The target was Plethodontid modulating factor, from Sordariales.

Target sequence: MAKFLALLLTTAAALGLVQAQCPANAVLCGTTIVDTLQCAPEGSLVFITPAGNDPRNCAFHTNEDGLPQGRGAFCCAEGRCFQNGLQASCD

Starting antibody Fv, numbered sequentially along each chain: VH: QVHLQQSGAELLRPGTSVKMSCKASGYISRSLFIGWTKQRPGHGLEWIGDINLFIGNVNYNEKFKGKATLTADKSSSTAYMQFSSLTSEDSAIYYCARQYDNGRFIHGYAYWGQGTSVTVSS VL: DIILTQDELSNPVTSGESVSISCRSSKSILEILGHTLLNWFLQRPGQSPQLLIYLASNRFSGVSDRFSGSGSGTDFTLEISRVKAEDVGVYYCQQEDGSTVTFGGGTKLEIK

This is the structural model for those sequences.
């Protein structure tokens, strides 16, 4: 079952608490991971990102533990990865 | 040119362990994923797991958790797979393979090593 | 867990013939941005597997246009036109999701 983490993220960020895990089995834009949910650091995404791309412009599948994966990673044009729930699209 | 060089054939006794290697050369990107497969004689391909060479994240086929250990040495661009408690069922050819990264996708095992033959006999 | 099922070919194939190899999945294959993460491999006798088709329908570099892939969801097909002796081997479909990789059982192609 997928969970929306928006409430959890605002709580963790306000208190400096442990970073929440990303939603499991989802497809997430790098902006969603790093900026919106803050569920993985940008540095960790760099090593699973298709060569020559900013991770924020790419979509990543998360595994059952909520960890972003490089398999199936796909990059959009700059600023063109959009998040719809637990799915991502290139505009 | 991308190349994967695997370590040589192994003849081992039951109950022992083996560690085999897969050295990547040619174009080396930040996003280097090495997968491992098992192929017993007369059987198909079975995925064991994979590892990101630089950050060390590992995914295992559940069947091989506790049996296989994947590690990497990023300074030498080498992935390792160790099998423990060997039995005759572990006699197989083991392949490593690298994910294709075309600057837009990371997917598919496009580059394969030559295989490491493991024979477990008493 | 995703299971990929490949049927056996009933008979050796005549050189020059066309052949279809099927791959059926127990559940829909992961699709990212309109691309289905299903691949096809050929393993010739005594050789390592080689990638033929990626993302269900794209030929990998250097692969003959006699090979084409199609399908979506749970049903996929590899078509081989004008079969040649060099096409002999075992064909595997393979799926990738975010955490696992699964191969089909393989379909052996023989020429009579």
């Amino acid at each position: 079952m997928a969970k929306f983490l928006a409430l959890l993220l605002t709580t963790a960020a306000a208190l400096g608490l442990v970073q929440a895990q990303c939603p499991a089995n989802a497809v997430l834009c790098g902006t969603t991971i790093v900026d919106t949910l803050q569920c993985a650091p940008e540095g960790s995404l760099v090593f699973i990102t298709p060569a020559g791309n900013d991770p924020r412009n790419c979509a990543f599948h998360t595994n059952e533990d909520g960890l972003p994966q490089g398999r199936g990673a796909f990059c959009c044009a700059e600023g063109r990865c959009f998040q719809n729930g637990l799915q991502a699209s290139c505009d | 040119q991308v190349h994967l060089q695997q370590s040589g054939a192994e003849l081992l006794r039951p109950g022992t362990s083996v560690k085999m290697s897969c050295k990547a050369s040619g174009y080396i990107s930040r996003s280097l994923f090495i997968g491992w497969t098992k192929q017993r004689p007369g059987h198909g391909l079975e995925w064991i797991g994979d590892i990101n060479l630089f950050i060390g994240n590992v995914n295992y086929n559940e069947k091989f958790k506790g049996k296989a250990t994947l590690t990497a040495d990023k300074s030498s661009s080498t992935a390792y797979m160790q099998f423990s408690s060997l039995t005759s069922e572990d006699s197989a050819i083991y392949y490593c393979a690298r994910q294709y990264d075309n600057g837009r996708f990371i997917h598919g095992y496009a580059y394969w090593g030559q295989g490491t033959s493991v024979t477990v006999s008493s | 867990d995703i299971i990929l099922t490949q049927d056996e070919l009933s008979n050796p194939v005549t050189s020059g013939e066309s052949v279809s190899i099927s791959c059926r999945s127990s559940k829909s294959i992961l699709e990212i941005l309109g691309h289905t993460l299903l691949n096809w491999f050929l393993q010739r006798p005594g050789q390592s597997p080689q990638l033929l088709i990626y993302l269900a329908s794209n030929r990998f570099s250097g692969v003959s246009d006699r090979f084409s892939g199609s399908g979506s969801g749970t049903d996929f097909t590899l078509e081989i036109s004008r079969v040649k002796a060099e096409d002999v081997g075992v064909y595997y479909c393979q799926q990738e999701d975010g955490s696992t990789v699964t191969f089909g059982g393989g379909t052996k192609l023989e020429i009579k």

Every structure and binding outcome here was predicted by computation, and none was measured.

Heavy-chain R30I ranked lower than the starting antibody, which remained the template. In CDR-H1, the arginine had rested against target V46 and F47, whereas the shorter isoleucine reached only F47. Heavy-chain D101 also lost its packing against target A51. A more hydrophobic side chain was evidently not enough, even beside this hydrophobic patch.

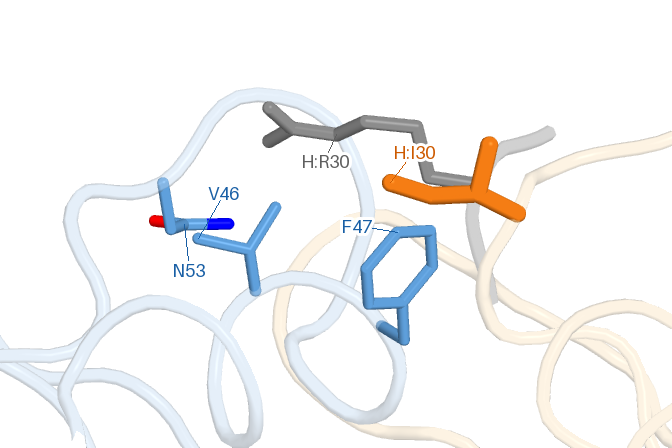
Heavy-chain R30I is shown with target V46, F47 and N53, with the old side chain gray, the new one orange and target residues blue. Each close-up shows one of several predicted models, with close polar atoms joined by dashes; some don't hold up in repeat predictions, and the text doesn't count them.

Heavy-chain F105H + light-chain G98L was predicted to be very harmful. Heavy-chain F105 had lain against target F74, and the glycine had skimmed target H61, Q69 and R71. After the swaps, the antibody could not be placed reliably. The smaller, more polar histidine ring may have suited F74 poorly, but its effect could not be separated from the added bulk of leucine.

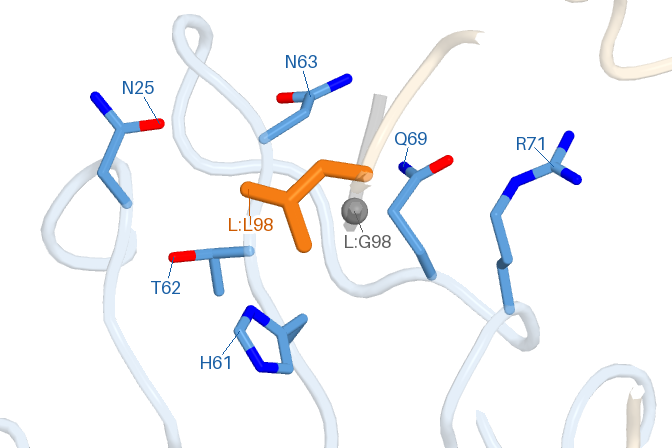
Light-chain G98L is shown with target H61, N63, Q69 and R71.

Light-chain L33Y+E96L+T100E ranked far lower. In the template, L33 had nestled against target F74, S89 and C90, while E96 packed against target R71 and T100 grazed it. No dependable binding geometry emerged for the new design. Crowding by tyrosine and the loss of an acid beside R71 were both plausible causes.

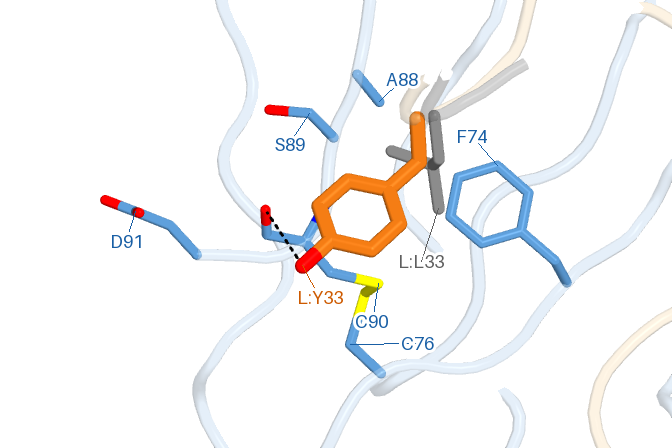
Light-chain L33Y is shown with target F74, C76, S89 and C90.

The pair heavy-chain F105Y + light-chain S99R was predicted to be strongly deleterious. The phenylalanine had contacted target F74, and the serine's backbone had hydrogen-bonded to target R71. The new complex was too uncertain to read. Arginine could have been repelled by R71, or the tyrosine hydroxyl could have been hard to bury near F74.

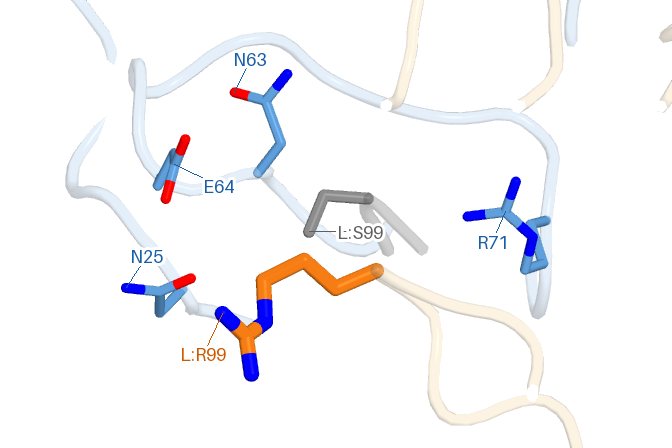
Light-chain S99R is shown with target N25, N63, E64 and R71.

With heavy-chain F33I + light-chain E96G+G98L, the design ranked lower. Isoleucine kept the phenylalanine's contact with target G70 but lost I48, and glycine hardly reached target R71, where glutamate had packed. Heavy-chain S31 also lost its hydrogen bond to the target T49 backbone. Light-chain L98 gained packing against target N25 and H61 and a backbone hydrogen bond to R71, but these gains apparently did not offset the losses.

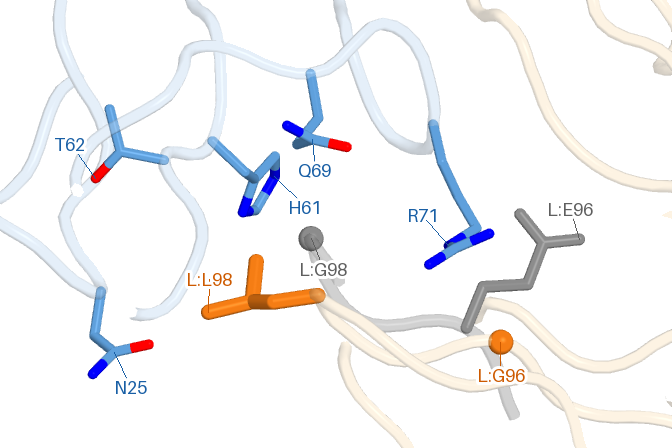
Light-chain E96G+G98L is shown with target N25, H61 and R71.

Combining heavy-chain F33Y+D101E + light-chain H35V was predicted to be very harmful. Heavy-chain F33 had touched target I48 and G70, and light-chain H35 had met target F74. Heavy-chain D101 had packed against target P50 and A51 while hydrogen-bonding to the A51 backbone. The swaps disturbed several parts of the interface at once, and without a trustworthy new structure none could be singled out.

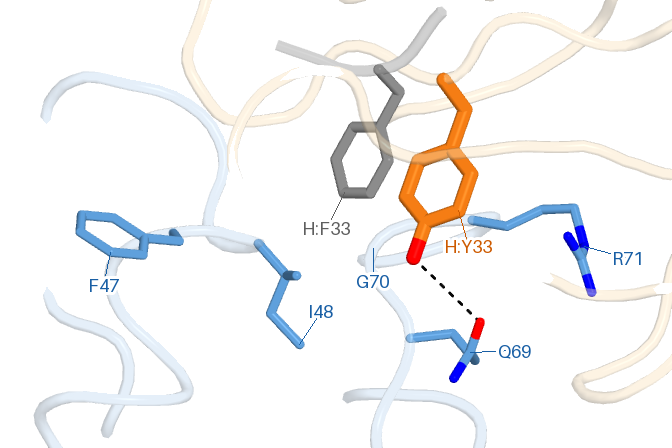
Heavy-chain F33Y is shown with target F47, I48, G70 and R71.

Heavy-chain S29P+R30L ranked higher and became the template. The serine had made no consistent contact, while proline brushed target A51. Leucine kept the arginine's contact with target F47 and lost V46, just as isoleucine had. Elsewhere, light-chain I32 gained target H61 and light-chain L33 lost target C90. These shifts did not clearly explain the gain. Proline may have steadied CDR-H1 by restricting its backbone, but neither swap was tested alone.

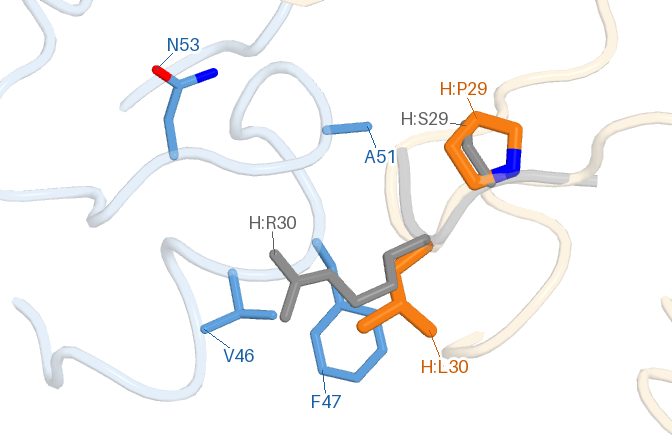
Heavy-chain S29P+R30L is shown with target V46, F47, A51 and N53.

In CDR-H3, heavy-chain D101P+R104S+F105W ranked far lower than the new template. Serine preserved the arginine's backbone hydrogen bond with target C75, and tryptophan still lay against target F74. Proline, however, only grazed target A51, giving up the aspartate's hydrogen bond to that backbone and its packing against P50. That loss was the most visible suspect, although the other swaps may have contributed.

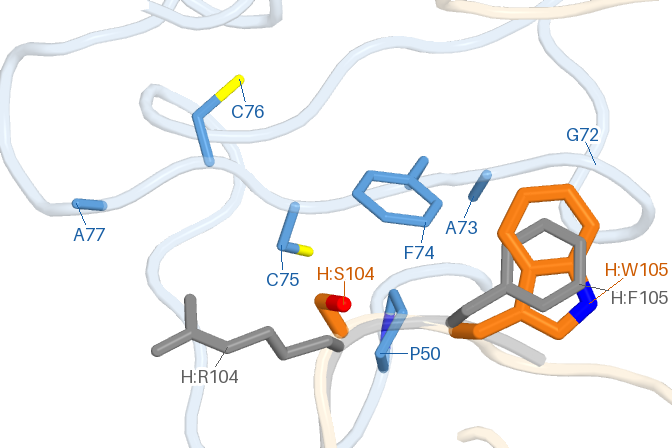
Heavy-chain R104S+F105W is shown with target A73, F74, C75 and C76.

Heavy-chain N57Q was predicted to be neutral and was not carried forward. Neither amide made a lasting contact with the target from this CDR-H2 position, so lengthening the side chain by a carbon probably left the interface much as it was.

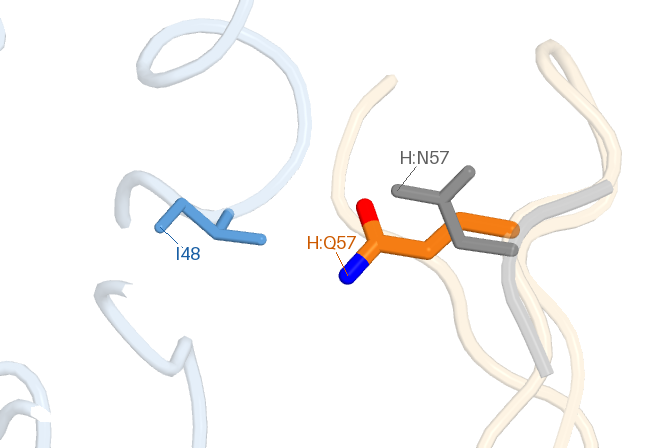
Heavy-chain N57Q is shown with target I48.

The design with heavy-chain R104K+I106L ranked about level with the template, which was kept. Lysine retained the backbone hydrogen bond with target C75, along with the positive charge. Leucine kept the isoleucine's contact with target P50 and added I48 and G70. It also made backbone hydrogen bonds with target G72 and A73, as isoleucine had in the starting antibody. The extra contacts brought no clear advantage.

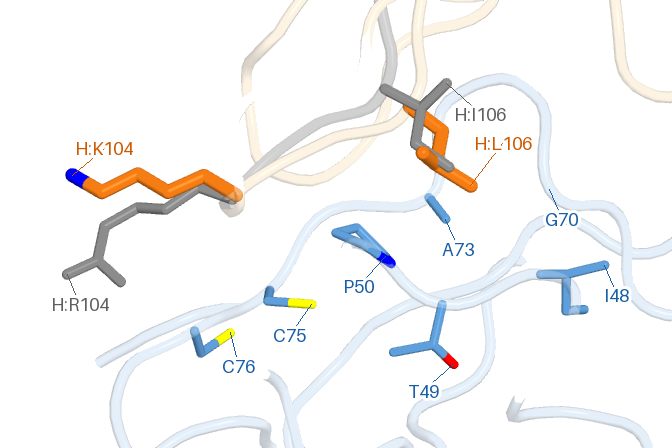
Heavy-chain R104K+I106L is shown with target I48, P50, G70, A73 and C75.

On its own, light-chain E96K was predicted to be strongly deleterious. The glutamate had sat against target R71, and with lysine there the antibody found no convincing placement. The likeliest reading was electrostatic, since a positive charge had replaced a negative one beside an arginine. The earlier designs that removed this acid had also ranked lower, though both carried other swaps.

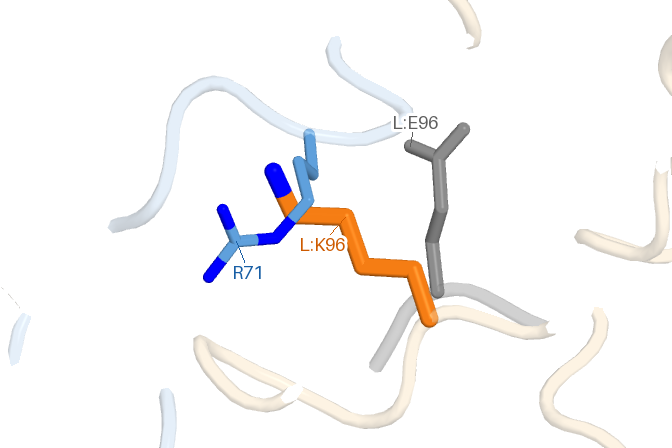
Light-chain E96K, laid onto the template's pose, is shown with target R71.

Heavy-chain P29W+F54W + light-chain H35F ranked much lower. Beforehand, the proline had lightly touched target A51, the phenylalanine had packed against target F47, and the histidine had contacted target F74. The new contacts could not be established. The bulky tryptophans may have been hard to fit, but losing the proline or the histidine's polarity could also have mattered.

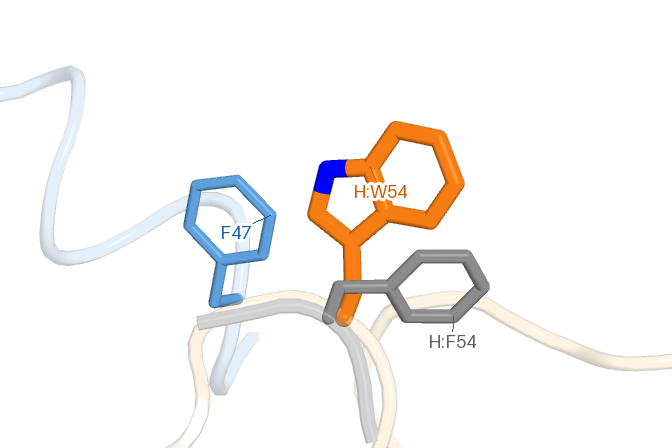
Heavy-chain F54W, laid onto the template's pose, is shown with target F47.

Heavy-chain Q99T + light-chain E31Q+G98A was predicted to be beneficial, and all three swaps entered the template. Threonine, like the glutamine before it, only skimmed target R71. Light-chain Q31 made glancing contact with target V27 and Q87, where glutamate had made none consistently. Alanine traded the glycine's backbone hydrogen bond to R71 for packing against target N63.

The surroundings shifted too. Heavy-chain N59 gained a hydrogen bond to target Q69, heavy-chain I106 reached target G70, and light-chain I32 reached target A59. Meanwhile, heavy-chain S31 lost its bond to target T49, and light-chain I32 and L37 left target G72. The benefit could not be assigned to any one swap.

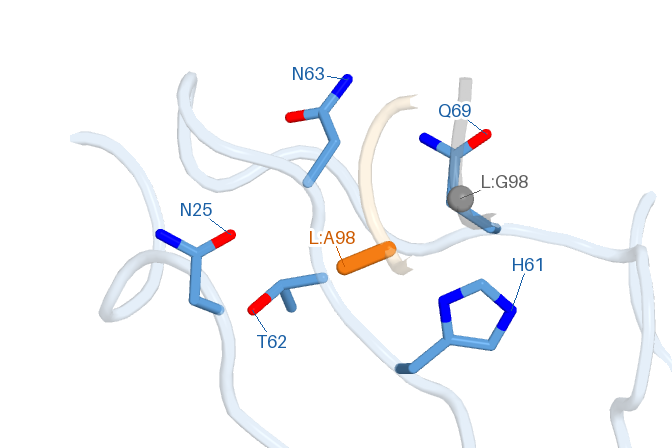
Light-chain G98A is shown with target H61, T62, N63 and Q69.

The single swap heavy-chain F33S ranked higher and joined the template. Phenylalanine had packed against target I48, whereas serine made no persistent contact, and heavy-chain N59 gained a hydrogen bond to target N63. Removing the ring may have let neighboring loops settle more favorably. The larger isoleucine and tyrosine had appeared here only alongside other swaps, so their lower-ranking designs fitted this idea without proving it.

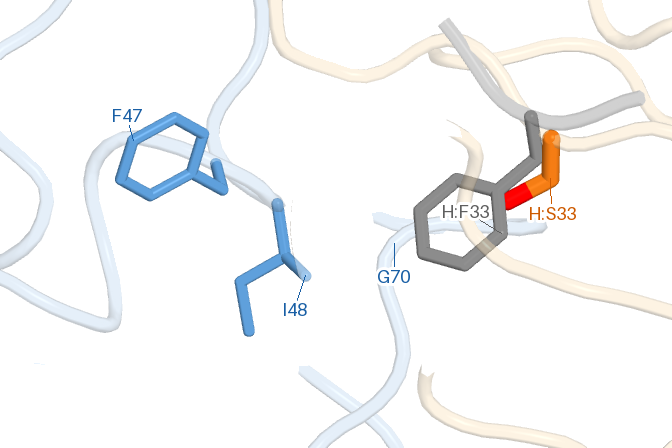
Heavy-chain F33S is shown with target F47, I48 and G70.

Heavy-chain I106Y was predicted to be very harmful. Isoleucine had packed against target P50 and G70 while its backbone hydrogen-bonded to those of G72 and A73. Tyrosine lost all of this and leaned on target R71 and G72 instead. Heavy-chain D101, R104 and F105 each lost some packing as well, although light-chain I32 and L37 regained target G72. The large ring probably pushed CDR-H3 out of alignment with the target strand.

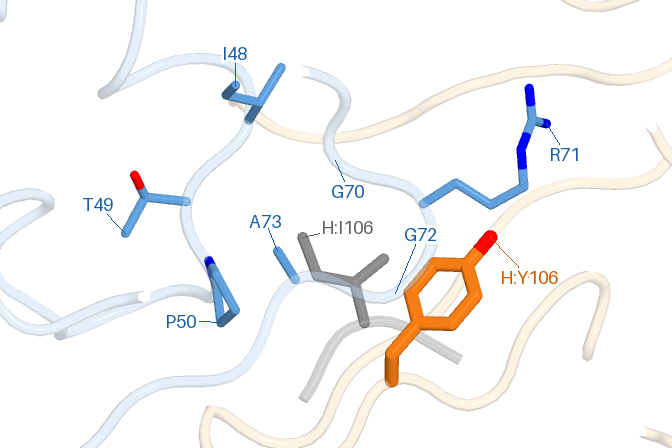
Heavy-chain I106Y is shown with target P50, G70, R71, G72 and A73.

With heavy-chain N52K+G103D, the design ranked far lower. Lysine lay against target I48 but lacked the asparagine's hydrogen bond to the F47 backbone. Aspartate kept the glycine's backbone bond to target N53. Heavy-chain N59 lost its bonds to target N63 and Q69, and heavy-chain Y109 left target R71. The losses in CDR-H2 suggested the lysine was at fault, though replacing a flexible glycine might also have been costly.

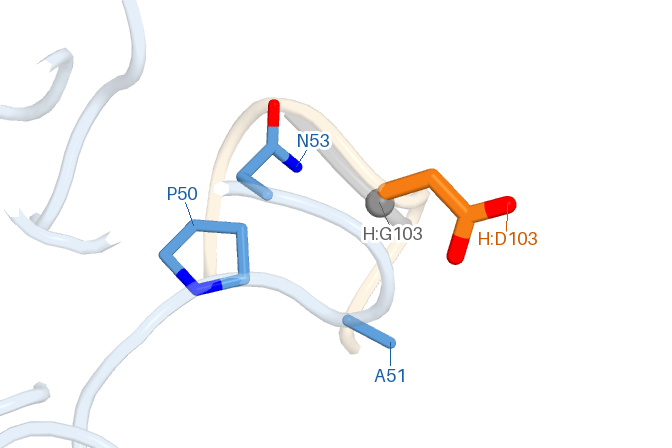
Heavy-chain G103D is shown with target P50, A51 and N53.

Heavy-chain S31L + light-chain V101Q was predicted to be strongly deleterious. Leucine contacted target I48 as serine had, and glutamine engaged target R71 more fully than valine. Nearby, however, heavy-chain L30 lost target F47, heavy-chain N52 lost its bond to that residue's backbone, and heavy-chain D101 lost packing against target A51. One or both of the larger side chains may have displaced these neighbors.

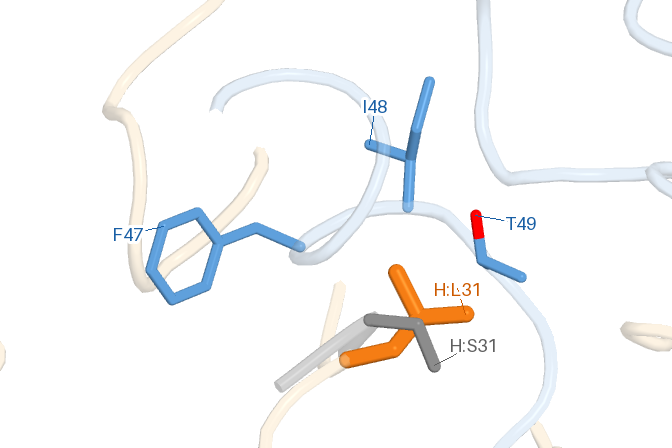
Heavy-chain S31L is shown with target F47, I48 and T49.

The best design overall carried heavy-chain S29P+R30L+F33S+Q99T + light-chain E31Q+G98A. It ranked far higher than the starting antibody, and its interface was predicted with confidence.

Final sequence: VH: QVHLQQSGAELLRPGTSVKMSCKASGYIPLSLSIGWTKQRPGHGLEWIGDINLFIGNVNYNEKFKGKATLTADKSSSTAYMQFSSLTSEDSAIYYCARTYDNGRFIHGYAYWGQGTSVTVSS VL: DIILTQDELSNPVTSGESVSISCRSSKSILQILGHTLLNWFLQRPGQSPQLLIYLASNRFSGVSDRFSGSGSGTDFTLEISRVKAEDVGVYYCQQEDASTVTFGGGTKLEIK

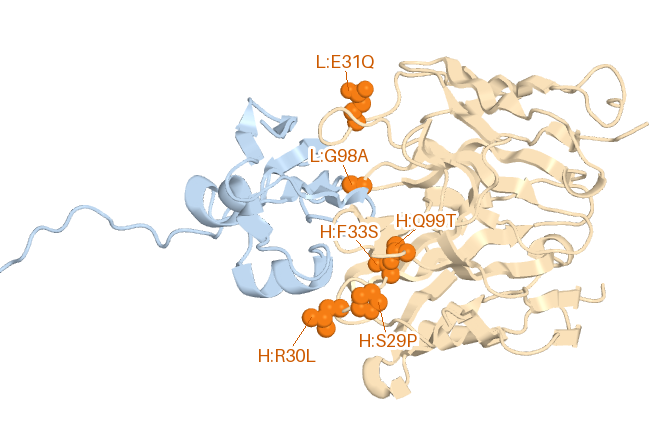
The whole final complex is shown with the target pale blue, the antibody pale orange and the side chains that differ from the start as orange spheres.

Taken together, the predictions favored acids around target R71, where heavy-chain D50 and light-chain E96 both formed salt bridges in the final model. They also favored largely hydrophobic cover for the target's aromatic patches. Heavy-chain L30, F54 and I55 surrounded target F47, while heavy-chain F105 and light-chain I32, L33, H35 and L55 gathered around target F74.

In the heavy chain, an aliphatic isoleucine or leucine at 106 suited backbone pairing with target G72 and A73, and either arginine or lysine served at 104. The favored designs also kept short polar residues for hydrogen bonds: heavy-chain N52 and D101 to the target backbone, and heavy-chain N59 to target N63 and Q69. A small serine was preferred to phenylalanine at heavy-chain 33, whereas heavy-chain P29 and light-chain A98 were supported only as parts of combinations.

The predictions most clearly disfavored a positive charge at light-chain 96 and a bulky ring at heavy-chain 106. Combinations that enlarged residues already touching the target generally ranked lower too, and new contacts did not make up for disturbing the existing hydrogen bonds and charge pairing.